Designing a minibinder against ArsD

An asparagine stood out at this site, a polar residue at the end of a leucine-rich helix, just before a short loop. It belonged to ArsD, the arsenical resistance operon trans-acting repressor of Lacticaseibacillus manihotivorans. The binder was a helical protein of 63 residues. All structures and effects described here were computed, with each verdict resting on a predicted interface rather than an experiment.

Target sequence: MKIVSCVPPEEKSPDWPLFQLLATNGAIPSVEFEAIVIRDRNDILRIPNAQVRFEAVHDGLDGFPIVLVDGVIKTRGRLLTGAEYEDLIDGLSIQGA

Starting binder: SLEEVKALIEKLERIERMFEIALEEAKEMGASPEELASIRRVQRKVRQAWVDQIRKVIEELNQ

The two are predicted to dock like this:
Amino acid sequence: MKIVSCVPPEEKSPDWPLFQLLATNGAIPSVEFEAIVIRDRNDILRIPNAQVRFEAVHDGLDGFPIVLVDGVIKTRGRLLTGAEYEDLIDGLSIQGA
Amino acid sequence: SLEEVKALIEKLERIERMFEIALEEAKEMGASPEELASIRRVQRKVRQAWVDQIRKVIEELNQ
Repeated sequence: MKIVSCVPPEEKSPDWPLFQLLATNGAIPSVEFEAIVIRDRNDILRIPNAQVRFEAVHDGLDGFPIVLVDGVIKTRGRLLTGAEYEDLIDGLSIQGA
Repeated sequence: SLEEVKALIEKLERIERMFEIALEEAKEMGASPEELASIRRVQRKVRQAWVDQIRKVIEELNQ
């Protein structure tokens, strides 16, 4: 599972410390985490979702942060909450073994 | 290998310390008691995921 968080510059919320922790060096086994802080066009090109890239170019960052799970939009306008991370981790347990 | 298990345990210990830092920072940013409790629940689930990974490596060593 890969989680990509596409974030405008200067994003601040109580969810930020958990986001930063999980964005580091494989904090969760079998989960890839990437943070893309969108400052310029090169950052937009790294976003692994064509619709999200289109929105960043045409609408600016009004709909951001956007979080992708395996390339699919999970949230718009916010980071994941702790509860949402709990659910994703529980989904890994169901895969078992 | 035993060294692989040791490395995984050391990584888990580092991750635990990172959660304590994240909890303190979230508190400083005005996180509610409910938000802090959720971070603690994430911490416990992440710990369990690492414990399960370590167990699998130990089981492979016993083959």

In the starting model, the binder's first helix lay along target P17 and L21 and reached that asparagine, N25. Its second helix crossed target L18, the loop from A27 to P29, and a helix carrying E86, I89 and D90. Each candidate made a single change to the binder and was compared with the working design, the best one up to that point.

The first candidate was F19L, in the first helix, where the phenylalanine rested against target L21. Predicted affinity decreased. The complex could no longer be placed with confidence, so there were no new contacts to read, but leucine may have been too small to fill the ring's space.

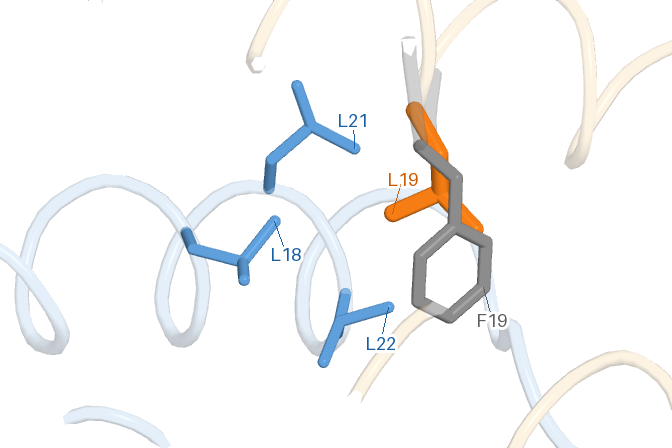
F19L beside target L18, L21 and L22, with the old side chain in gray, the new one in orange and target residues in blue. The close-ups each come from a single predicted structure, whose polar contacts are dashed; the text goes by what most predictions agree on, which may be fewer bonds.

F19W put a larger ring at the same contact with target L21. This was computed to be unfavorable, and again no reliable binding arrangement emerged. With both a smaller and a larger hydrophobic residue losing ground, the position seemed to depend on shape as well as greasiness.

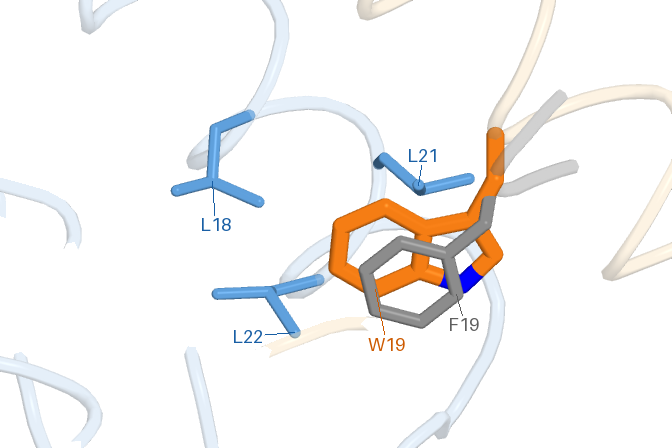
F19W with target L18, L21 and L22.

E25D shortened a first-helix glutamate that lay against target P17. The change was predicted to be tolerated, with no clear gain, and was not kept. Aspartate still reached the proline, which suggested that side-chain length mattered little here.

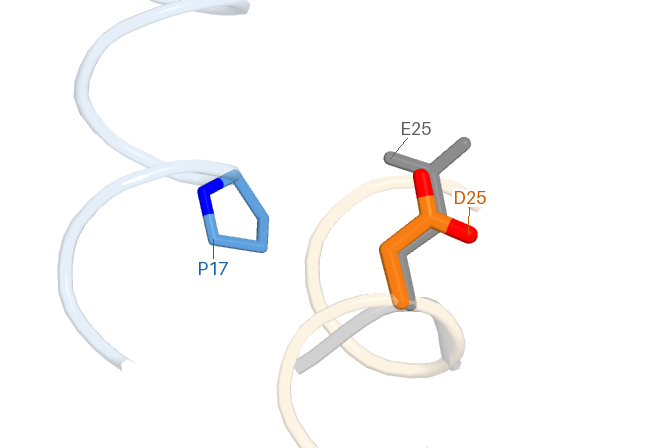
E25D next to target P17.

A26L enlarged the neighboring alanine, which only grazed target P14 and P17. Predicted affinity increased greatly, and this became the working design. Leucine settled onto P17 while binder A22 and E25 came away from it. Binder M18 left target L21 and met N25, and binder V46 gained target A27. A proline ring offers a nonpolar face, and covering it with leucine probably seated the whole binder better.

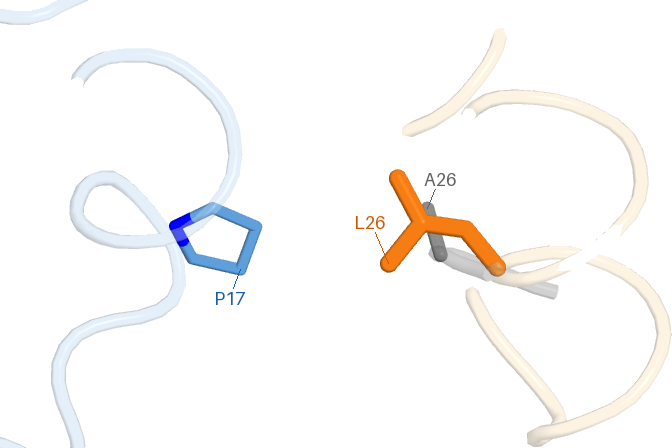
A26L at target P17, with the old binder laid onto the new pose.

K45N altered a second-helix lysine that ran along target E86, I89 and D90 and formed a salt bridge with D90. The predicted effect was strongly negative. Asparagine still touched E86 and I89 but lost D90, and the packing of binder R41 on target E86 and binder V42 on target Y85 also disappeared. A short, neutral side chain apparently lacked the reach and charge this acidic patch called for.

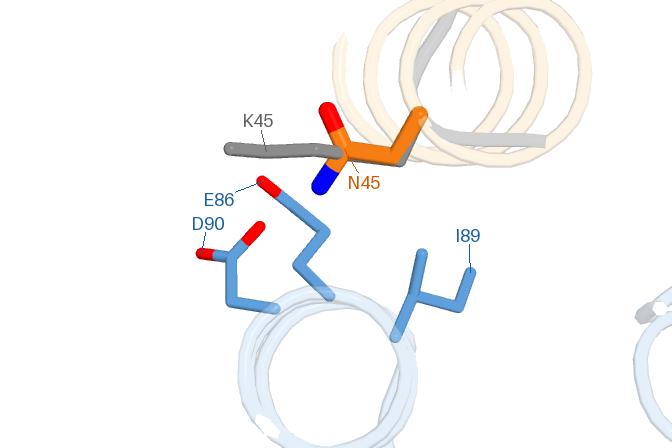
K45N with target E86, I89 and D90.

A turn earlier in that helix, R41L replaced an arginine that lay against target E86 and paired with its charge. The change was expected to hurt. Leucine scarcely reached E86, and binder V42 lost target Y85. Removal of the salt bridge was the likely cause, since a hydrocarbon offers a carboxylate nothing in its place.

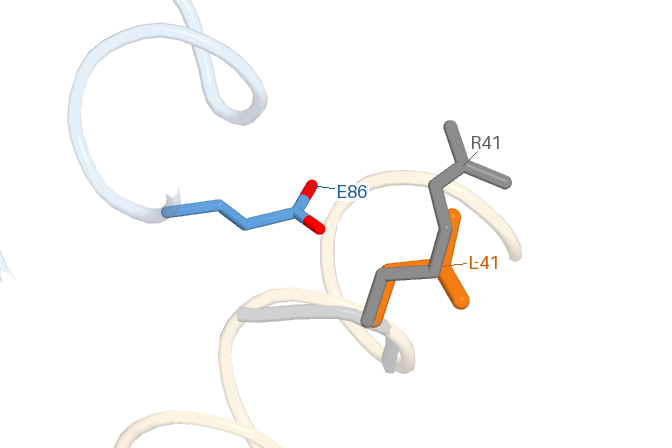
R41L beside target E86.

M18L changed the first-helix methionine that now leaned on target N25. It was computed to be unfavorable. Leucine kept that contact, while binder R41 stopped packing against target E86. The contacts gave no clear explanation, though a branched, nonpolar side chain may have been an awkward neighbor for the asparagine's amide.

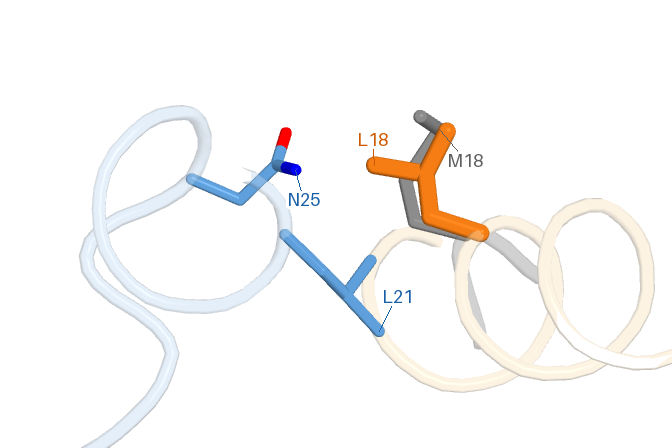
M18L with target L21 and N25.

A49T added a hydroxyl and a methyl group to a second-helix alanine that sat on target P29. Predicted affinity fell. Threonine touched the same proline and found no new partner. Its branch close to the backbone, which helices accommodate less readily than alanine, may have been the cost.

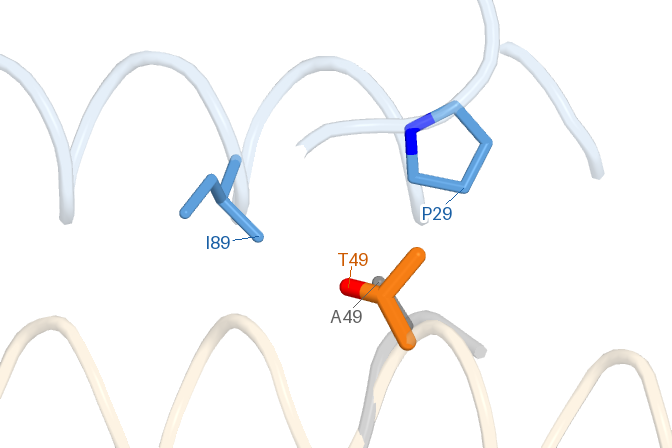
A49T near target P29 and I89.

L26S put a small polar residue in place of the leucine covering target P17. This was predicted to be highly damaging. Serine made a hydrogen bond to the backbone of target P14, and binder M18, A22 and E25 regained contacts from the starting design. However, binder A22 lost target L21, and binder V42 lost target L18 and Y85. As with alanine, a small residue here seemed unable to hold the better seating, and the hydrogen bond did not compensate.

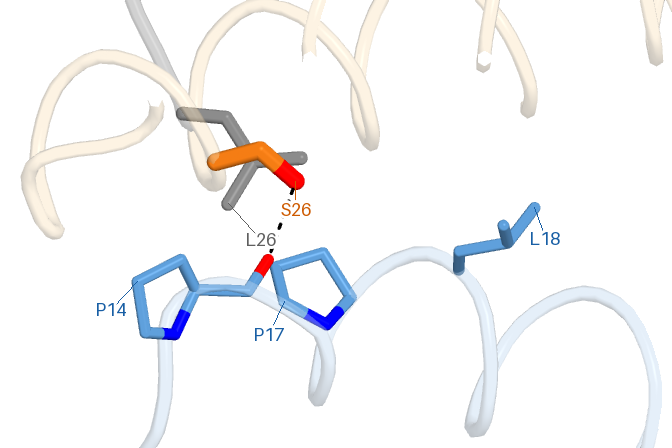
L26S with target P14, P17 and L18, with the old binder laid onto the new pose.

V46I added a carbon to the second-helix valine that touched target A27. The predicted effect was negative, even though isoleucine kept A27 and also reached target I28 and I89. The contacts alone did not account for this. The space may already have been full, so that the extra touches reflected crowding.

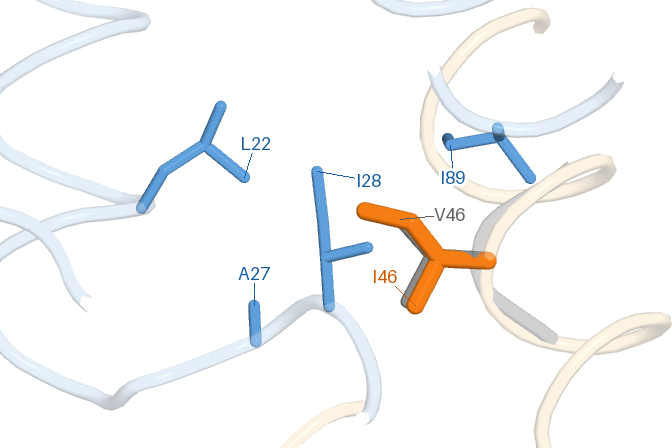
V46I among target L22, A27, I28 and I89.

K45Y offered an aromatic ring in place of the lysine spanning target E86, I89 and D90. It was expected to hurt badly, and the model gave no dependable placement of the binder. Tyrosine and asparagine differ widely in size but both lack a positive charge, which pointed to the D90 salt bridge as a likely requirement.

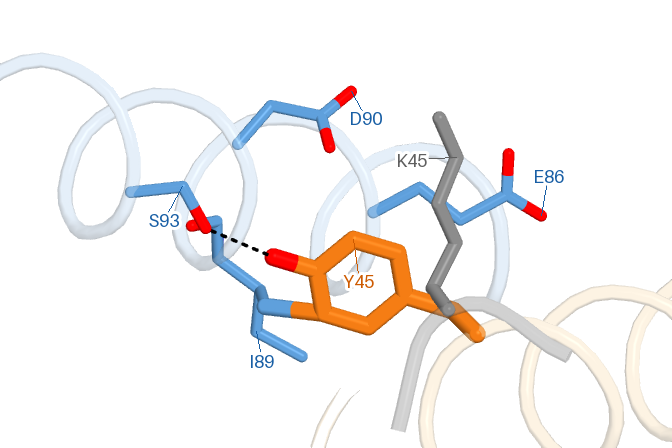
K45Y with target E86, I89, D90 and S93.

A49V returned to the alanine on target P29, this time with a wholly nonpolar replacement. Predicted affinity decreased. Valine stayed on the proline, and binder Q53 joined it there. Since valine and threonine share a shape, their bulk or branching was a more plausible problem than threonine's polarity.

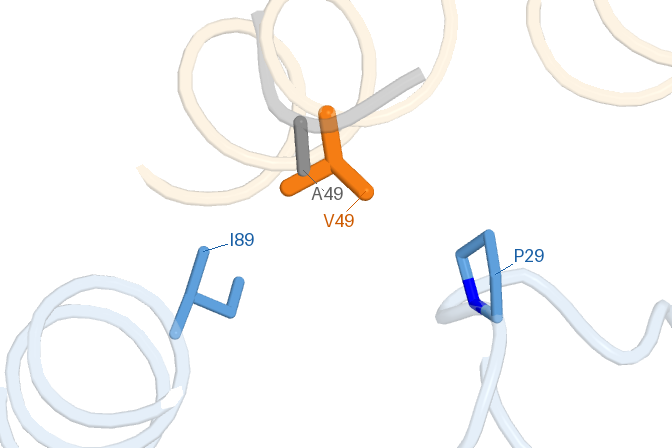
A49V near target P29 and I89.

I15G removed the side chain of a first-helix isoleucine that rested on target A27. The change was computed to be very unfavorable. Glycine kept no lasting contact with the target, and binder K11 lost its hydrogen bond to the backbone of target N25, although binder V46 picked up target I28. The loop probably needed its nonpolar cover, and glycine may also have loosened the helix.

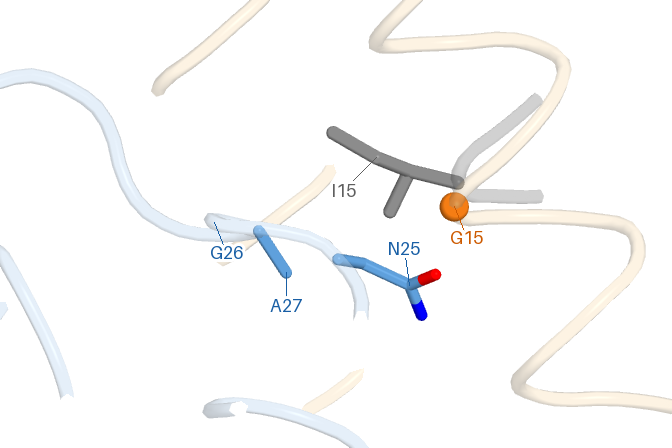
I15G beside target N25, G26 and A27.

K11N shortened that first-helix lysine, whose hydrogen bond went to the backbone of target N25. This was predicted to be damaging. Asparagine made no persistent contact with the target. Backbone carbonyls at the end of a helix are good acceptors for a lysine amine, and the shorter residue presumably could not reach that far.

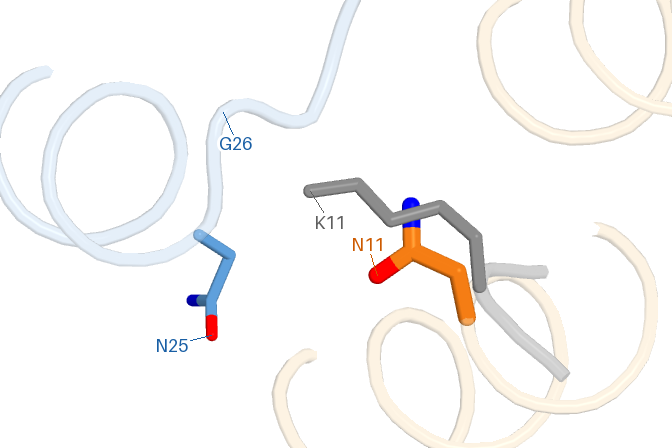
K11N with target N25 and G26.

F19H swapped the phenylalanine, which in the working design touched target L21 and L22, for a smaller and more polar ring. Predicted affinity dropped sharply, and the binding arrangement became uncertain. Histidine fared worse against its working design than leucine or tryptophan had against theirs, consistent with a leucine surface that suited a nonpolar ring of phenylalanine's size.

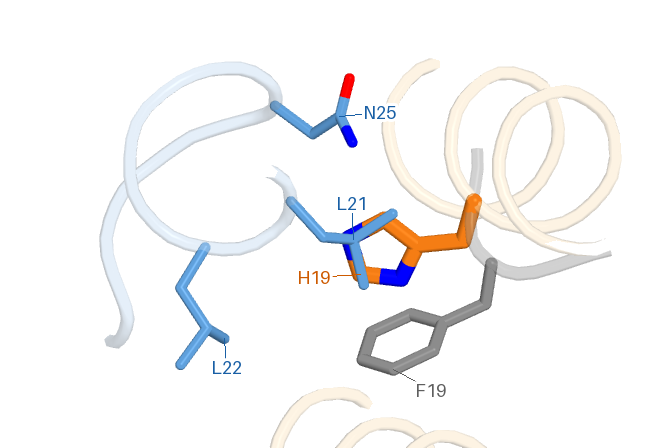
F19H with target L21, L22 and N25.

E35Q removed the charge from a second-helix glutamate that just brushed target P14. The change was predicted to be advantageous and joined A26L in the working design. Glutamine formed a hydrogen bond to the backbone of P14, probably because its amide can donate to a carbonyl where a carboxylate cannot. The glutamate had also been near target D15 in the starting model, so relief of charge repulsion may have contributed.

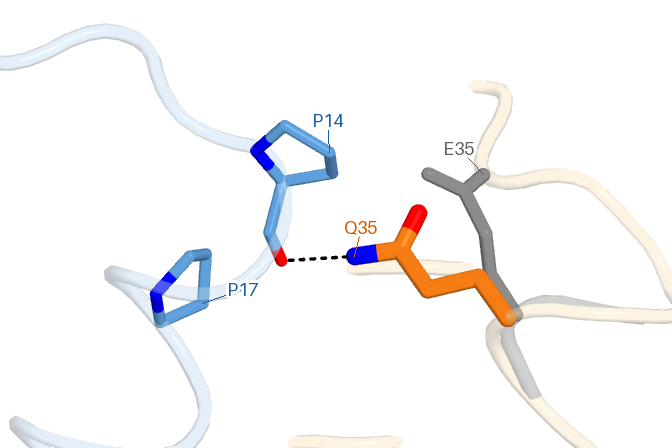
E35Q near target P14 and P17.

M18S put a small hydroxyl-bearing residue in place of the methionine lying against target N25. The predicted effect was positive, and the change was carried forward. Serine formed a hydrogen bond with N25. Methionine and leucine had only pressed against this asparagine, so it appeared to prefer a compact polar partner.

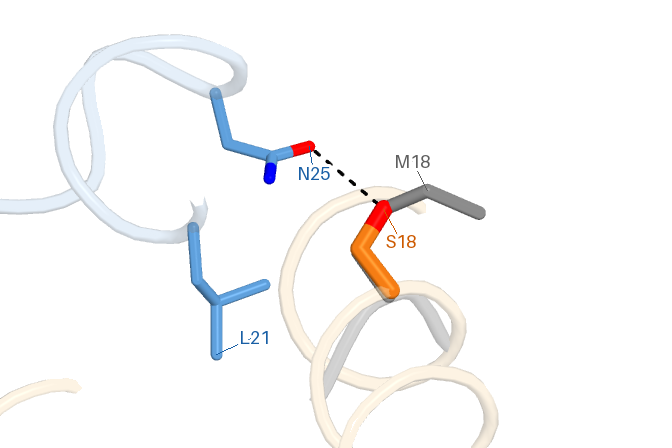
M18S with target L21 and N25.

I15E introduced a negative charge at the isoleucine resting on target A27. It was computed to be strongly unfavorable, and no trustworthy complex was predicted. Like glycine, glutamate withdrew the hydrophobic cover from the loop, and it may also have placed a carboxylate near backbone carbonyls with nothing to balance it.

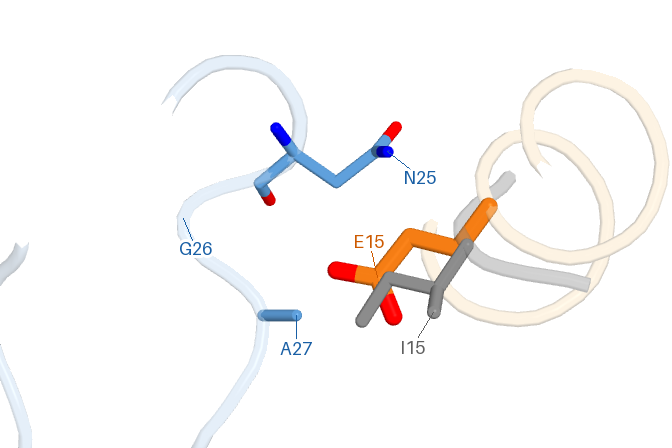
I15E beside target N25, G26 and A27.

The best design overall carried A26L, E35Q and M18S. Its predicted binding was far better than that of the starting binder, and its interface was modelled with confidence.

Final binder: SLEEVKALIEKLERIERSFEIALEELKEMGASPEQLASIRRVQRKVRQAWVDQIRKVIEELNQ

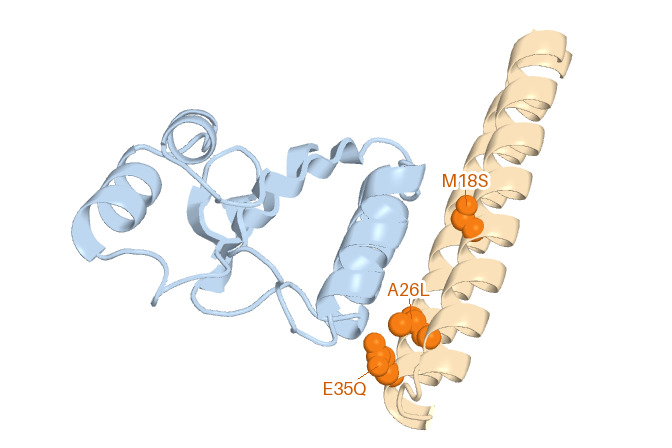
The whole final complex, with the target in pale blue, the binder in pale orange and the side chains that differ from the start as orange spheres.

Taken together, the predictions favored well-fitted nonpolar side chains over the target's hydrophobic surfaces: leucine at binder position 26 on target P17, phenylalanine at 19 on target L21, and isoleucine at 15 on target A27. Small residues did best at binder 46 and 49, with valine and alanine facing the target loop. Binder I39 and V42 on target L18, and binder W50 on target A27 and P29, also formed part of the interface but were never varied.

At the polar positions, the predictions favored long, positive side chains at binder 41 and 45 for target E86 and D90, and lysine at binder 11 for the backbone of target N25. Neutral hydrogen-bonding residues suited the other two, serine at binder 18 for target N25 and glutamine at binder 35 for the backbone of target P14. The changes to avoid, by these predictions, were removing those positive charges, putting tiny or polar residues at binder 15 or 26, replacing the phenylalanine at 19, and adding bulk at 46 or 49, even when it brought more contact.